An aspartate lies partway along a helix of a bacterial SiaC family regulatory phosphoprotein domain-containing protein, its negative charge set among threonines and a phenylalanine. That mix of polar and greasy surface is the site for the nanobody followed here.

The target sequence: MEKLLFEPTKATPMIDFDPDKGILIIKGQSYPENAFKFYDPVFTWIDTLLATNPSELKVEVRLSYVNTSSSKCIMMLLENFEKSFQQGVHIQLNWYCDMENESEVECAEEFKEDITFPFNIIPEVNDH

The starting nanobody: QVQLVESGGGLVQAGGSLRLSCAASGFTSGIYKMNWFRRAPGKEREFVAAIYIRYDMAFYTDSVQGRFTISRDHAKNTVSLQMNSLRPEDTAVYYCAANVILPPQVVEYWGQGTRVTVSA

Modelled complex:
Amino acid sequence: MEKLLFEPTKATPMIDFDPDKGILIIKGQSYPENAFKFYDPVFTWIDTLLATNPSELKVEVRLSYVNTSSSKCIMMLLENFEKSFQQGVHIQLNWYCDMENESEVECAEEFKEDITFPFNIIPEVNDH
Amino acid sequence: QVQLVESGGGLVQAGGSLRLSCAASGFTSGIYKMNWFRRAPGKEREFVAAIYIRYDMAFYTDSVQGRFTISRDHAKNTVSLQMNSLRPEDTAVYYCAANVILPPQVVEYWGQGTRVTVSA
């Protein structure tokens, strides 16, 4: 598989997915006009990776703002990881938040609510 | 052997409705995603709608959100596009496309298209 690399924009996060290392990075903000159009290649890439039956995945997330339509897409990604975890894939997700921004922490906690794989909410001391 | 066949196109007045169908046959691997694309005269092909088969989750381009509904028959490899509140700018040839995951790649199959004309 090839790496998936999207440059960040004001409204869309950077995507840096390394299939060889099993490291998946999402960083920035997410409020595109059509969230599903943005996330479609992300879904396809992840499902293609999971079909290779990887032993381990490490997911790194730093999202300073997520609108409602992006939240739905992120929930779909998390549900996919949860299903894979239940099938034996070792998954760890680190969600980084600004310590001084309670809404970022609350957002991350809402995403974590129904997840059983290791989902760590980590205070970030440096900037975005 | 792999085949996608669209049907249901035709002429309709603005504000009307049409239902397109796409029948899939000959697929030995499961279909990951079914898509509808369209091409208006003199324009590039554009995405309209998709449904992820495993998740039963649909998404749409902005101009059709709330007017078009993609759905599938779980017992058949058939996907439908219900098009309501049609506008003249929806006039196009509509194509069905199927994505199949064959790691490390995704293969895309196309139908021949069905014409939709929306008169003012």

Every structure and every verdict on binding here is computed, not measured. Numbering runs sequentially along each chain, without an antibody scheme.

The aspartate is the target's D47, and the nanobody starts with all three binding loops, CDR1 to CDR3, touching it. Each mutant is made from, and compared with, the best design so far, called the parent.

The first mutant is Y55→R in CDR2, where the tyrosine hydrogen-bonds to target D47 and N80. It is expected to reduce affinity sharply. No reliable bound arrangement emerges, so contacts cannot say why arginine fares badly in this parent.

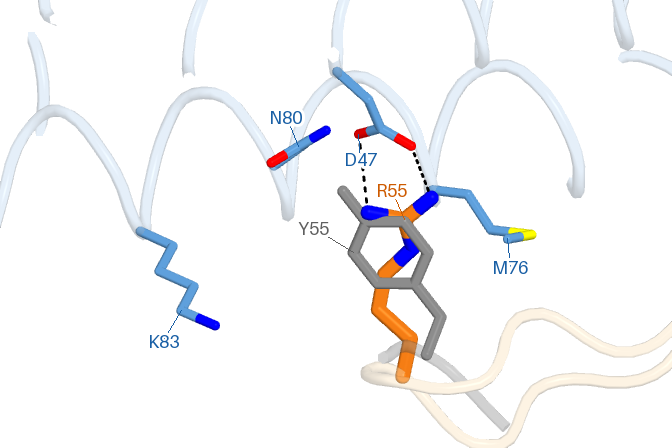
Y55→R near target D47, M76, N80 and K83, with the old side chain gray, the new one orange and target residues blue. These views use one predicted model apiece and draw its polar contacts as dashes; the text follows the consensus of the predictions, so the two can differ.

I101→V + V106→P alters CDR3, where I101 rests on target D47 and T48, and V106 on target T44. The calculation strongly disfavors the pair and cannot place the nanobody with confidence. Valine may leave a gap, or proline may distort the loop.

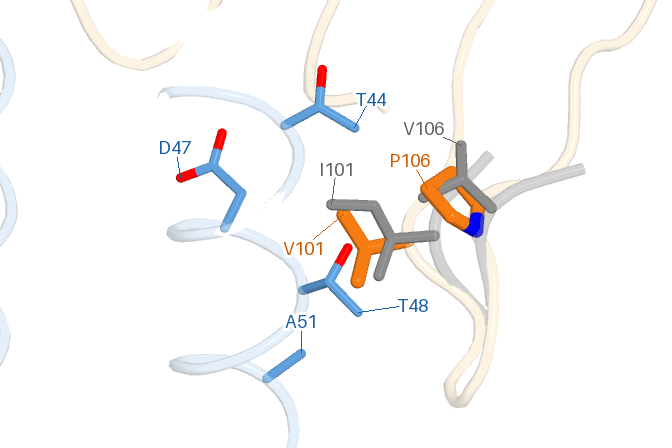
I101→V + V106→P beside target T44, D47, T48 and A51.

Y55→F keeps the ring but removes the hydroxyl that bonds to target D47 and N80. This is expected to hurt badly. The docking becomes uncertain, suggesting that this parent relies on those polar contacts.

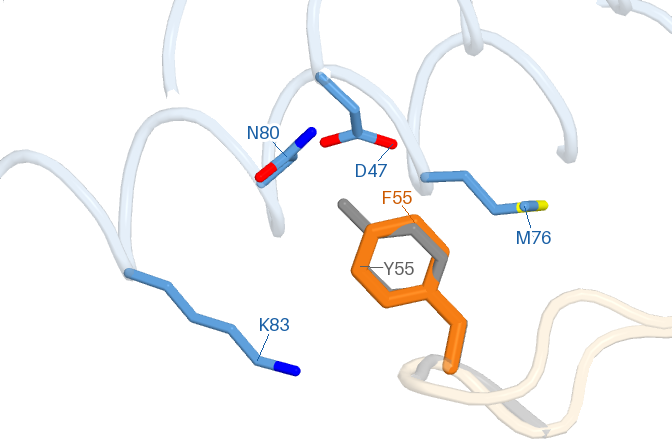
Y55→F laid onto the parent's pose, near target D47 and N80.

F59→M replaces a CDR2 ring lying against target F36 and D40. Predicted affinity hardly moves, and the parent stays. Methionine still touches F36, so that hydrophobic contact may be enough here.

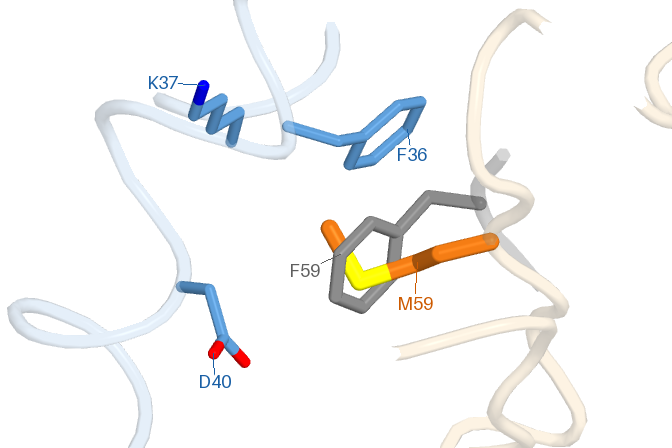
F59→M with target F36, K37 and D40.

N99→T changes a CDR3 residue with no lasting contact with the target. It is expected to enhance affinity greatly, and this mutant becomes the parent. Threonine makes no steady contact either, so the interface offers no explanation. Its branched side chain may help hold the loop in shape.

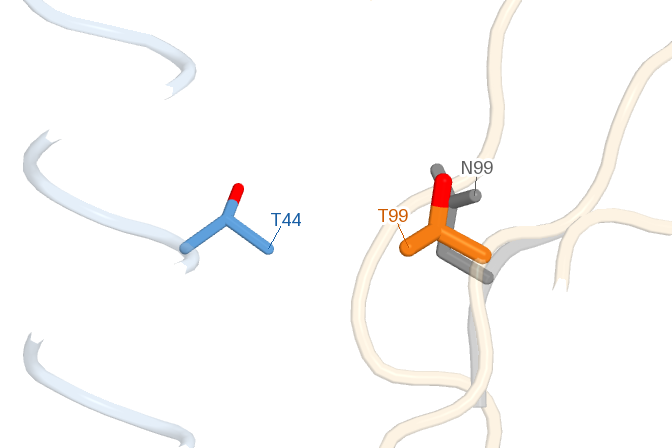
N99→T, shown with target T44.

Y32→F + Y55→F removes hydroxyls from CDR1 and CDR2. Y32 hydrogen-bonds to the target's F43 backbone and D47, and Y55 to its D47 and N80. The pair is disfavored by the calculation. Both rings still pack, F32 on target F43, T44 and D47, and F55 on target M76, E79 and N80, but the missing hydrogen bonds probably cost something. Y55→F alone left the complex uncertain, so T99 may make the design more forgiving.

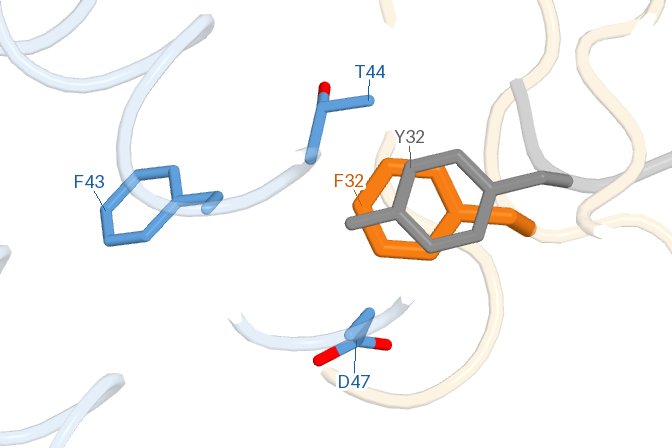
Y32→F against target F43, T44 and D47.

P104→Y puts a large ring where a CDR3 proline grazes target M1, T48 and T52. The mutation is expected to reduce affinity. Tyrosine settles against M1 and T52, but binder Y32 loses its bond to the target backbone, and binder Y55 its bond to D47. The extra bulk may nudge the other loops out of position.

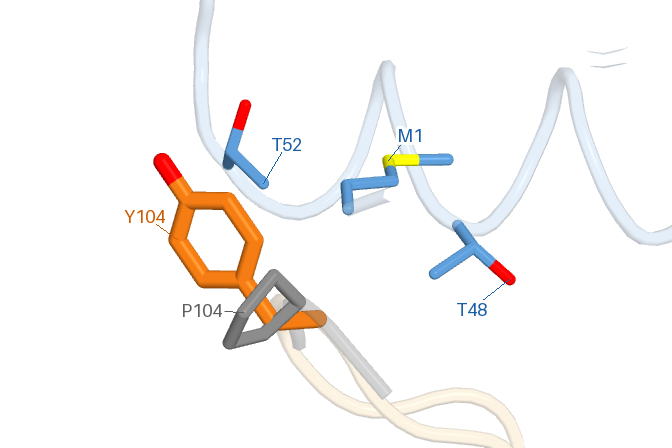
P104→Y near target M1, T48 and T52.

Y55→R + Q105→H replaces the tyrosine bonded to target D47 and N80, along with a CDR3 glutamine that brushes target T48. The calculation favors this mutant, and both mutations join T99 in the parent. R55 lies along target M76 and hydrogen-bonds to N80, H105 only skims T48, and binder R54 loses its salt bridge to D47. Arginine's long stem and polar tip plausibly suit a methionine beside an asparagine. Yet it fared badly alone in the starting design, so T99 or H105 probably matters, and the credit cannot be divided.

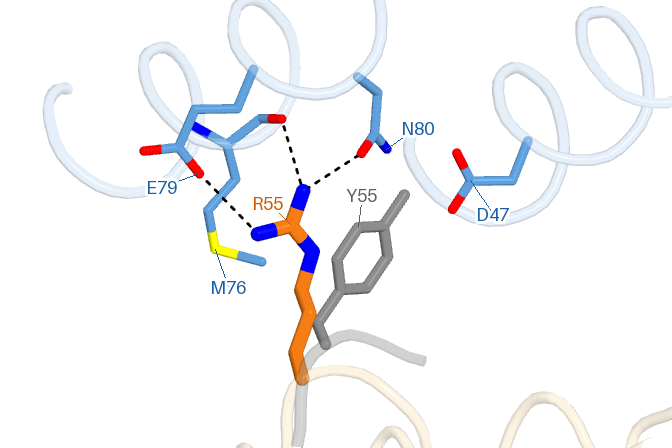
Y55→R among target D47, M76, E79 and N80.

Y32→T + V106→Q removes the tyrosine that reaches target F43, T44 and D47, and the valine now resting on target T44 and T48. A large loss of affinity is expected. No convincing complex forms in the model, perhaps because threonine is too short to stand in for tyrosine, or glutamine too long and polar for valine's place.

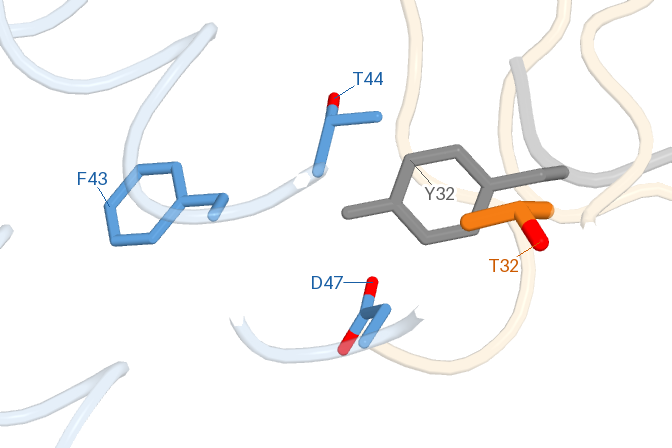
Y32→T with target F43, T44 and D47.

In M57→V + P104→F, the CDR2 methionine spans target F36 and M76, while the proline lightly touches target M1, T48 and T52. Together the mutations are expected to hurt. V57 reaches only F36, and F104 leans on T52. Binder Y32 again loses its bond to the target backbone, hinting that a ring at 104 is disruptive, though the shorter valine may contribute.

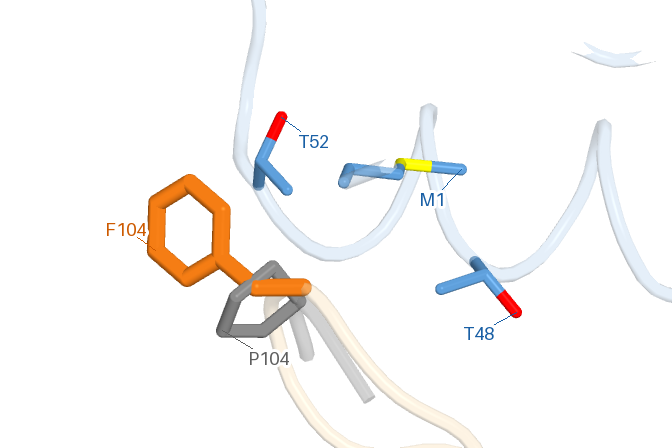
P104→F beside target M1, T48 and T52.

F59→D + I101→N makes two hydrophobic residues polar: F59 covers target F36, K37 and D40, and I101 covers target D47 and T48. This is heavily disfavored by the calculation, which finds no dependable placement. Lost packing is a likely cause, and the new aspartate could also repel D40.

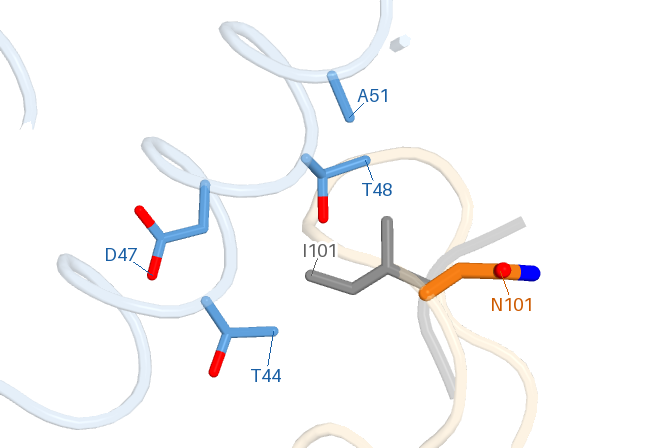
I101→N laid onto the parent's pose, near target D47 and T48.

Y32→A + Y52→F strips away the ring contacting target F43, T44 and D47, plus the CDR2 hydroxyl bonded to target D40. The pair is expected to reduce affinity severely. The binding geometry is left unresolved. Another small residue at 32 is a reasonable suspect, but Y52's share is unknown.

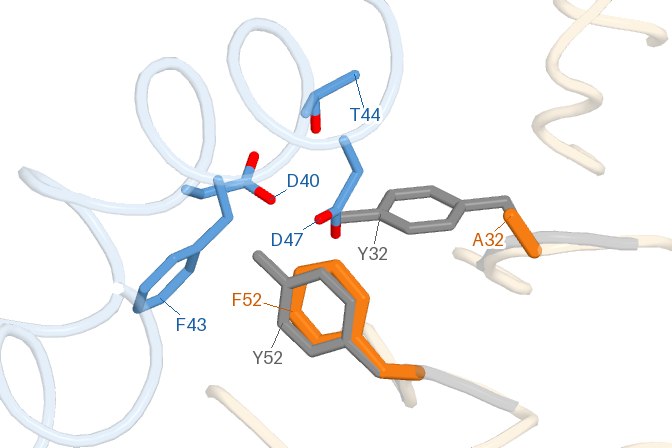
Y32→A + Y52→F laid onto the parent's pose, with target D40, F43, T44 and D47.

R54→N removes a CDR2 positive charge that now sits near the target's positive K83. The calculation is indifferent, so R54 stays. Asparagine finds no regular partner, and any relief from repulsion seems too small to matter.

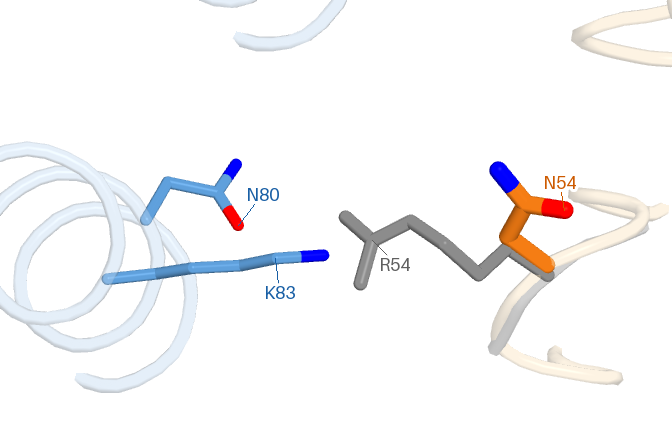
R54→N near target N80 and K83.

R55→Y + P103→I restores tyrosine where arginine meets target M76 and N80, and replaces a CDR3 proline lying on target A51 and T52. The combination is expected to hurt a great deal. Y55 regains its bonds to target D47 and N80, I103 keeps the proline's partners, and binder F59 slips off target K37. Those contacts hardly explain so large a drop. Losing proline's rigidity could matter, as could losing the arginine.

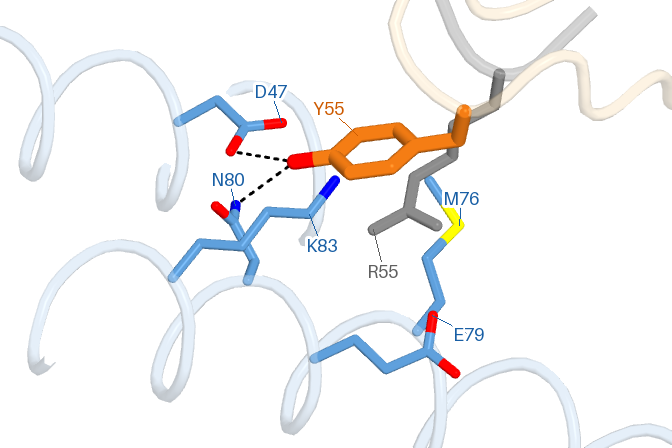
R55→Y among target D47, M76, E79, N80 and K83.

R54→T puts a small, branched residue in place of the arginine near target K83. No real change in affinity is expected, and the parent is kept. Like asparagine, threonine makes no lasting contact, suggesting that position 54 now contributes little.

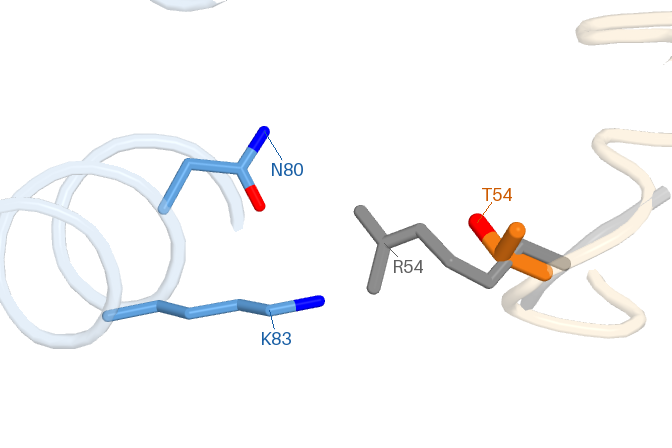
R54→T with target N80 and K83.

M57→P + H105→R changes the methionine on target F36 and M76 and the histidine at the edge of target T48. The calculation disfavors it. Both new residues keep the same partners, leaving the cause unclear, although proline may strain the CDR2 backbone.

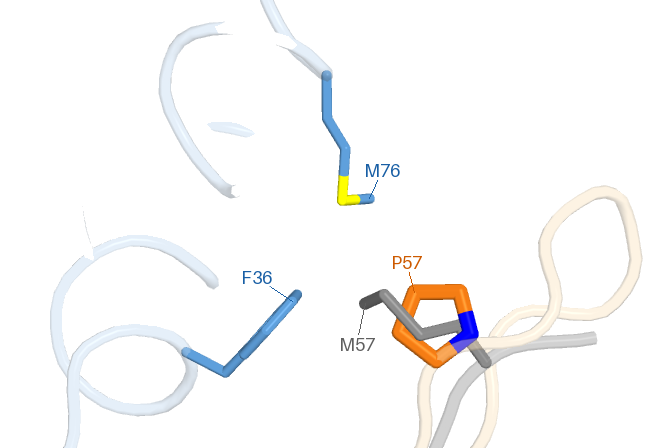
M57→P against target F36 and M76.

V106→Y enlarges the side chain seated on target T44 and T48. Affinity is expected to fall. Tyrosine keeps only T44, and the interface rearranges. Binder K33 gains a hydrogen bond to T44, binder F59 trades target K37 and D40 for M76, and binder M57 leaves target F36. The ring seems too big to fit without shifting the nanobody.

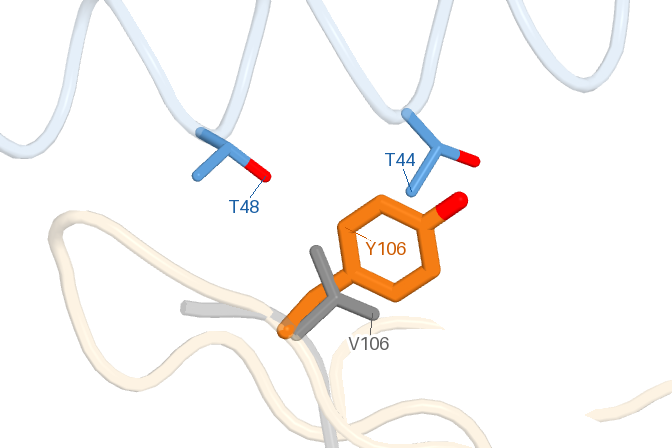
V106→Y beside target T44 and T48.

F59→L + V106→T replaces the ring on target F36, K37 and D40 and the valine on target T44 and T48. These mutations are expected to hurt. L59 loses K37, and T106 swaps its packing for a hydrogen bond to T48. Binder Y52 gains a bond to the D40 backbone and binder M57 reaches target F43, but the new contacts apparently do not repay the lost packing.

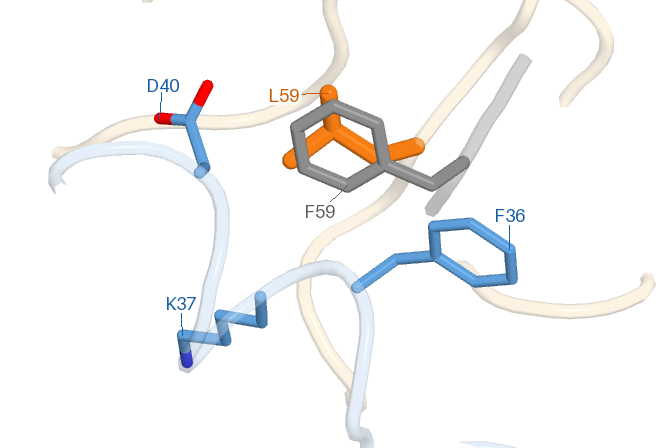
F59→L with target F36, K37 and D40.

The best design overall carries Y55→R + N99→T + Q105→H. The calculation strongly favors it over the start, though its modelled interface is only moderately confident.

The final sequence: QVQLVESGGGLVQAGGSLRLSCAASGFTSGIYKMNWFRRAPGKEREFVAAIYIRRDMAFYTDSVQGRFTISRDHAKNTVSLQMNSLRPEDTAVYYCAATVILPPHVVEYWGQGTRVTVSA

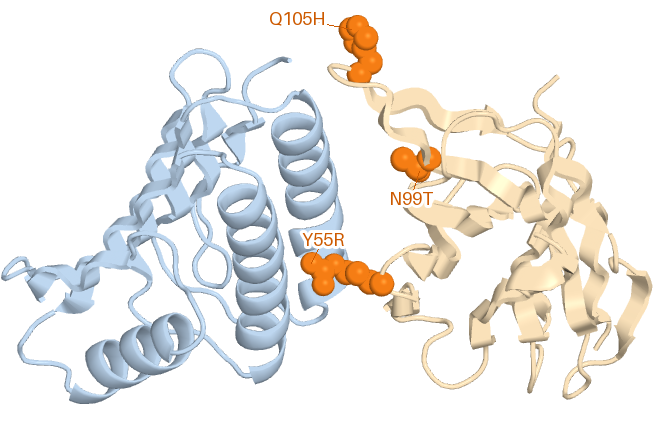
The final complex, with the target pale blue, the binder pale orange and the side chains that differ from the start as orange spheres.

The predictions favor a binder that covers the target helix from F36 to T52 and gives its aspartates polar partners. Tyrosine at binder position 32 does both, packing on the helix while bonding to D47 and the F43 backbone. Binder K33 and Y52 pair with target D40, though neither is tested alone. Around them, the favored design uses closely fitting hydrophobic side chains: M57 and F59 over target F36, with methionine tolerated at 59, and I101, P103 and a compact V106 along target T44 to T52.

Threonine at binder position 99 brings the clearest predicted gain without steadily touching the target. Position 55 appears to prefer a polar tip that reaches target N80, with arginine favored only alongside T99 and H105, while position 54 tolerates small polar residues in that setting. The calculation disfavors aromatic rings at 104 and 106, as well as the paired mutations that shrink Y32, make F59 and I101 polar, remove P103, or put proline at 57 or 106.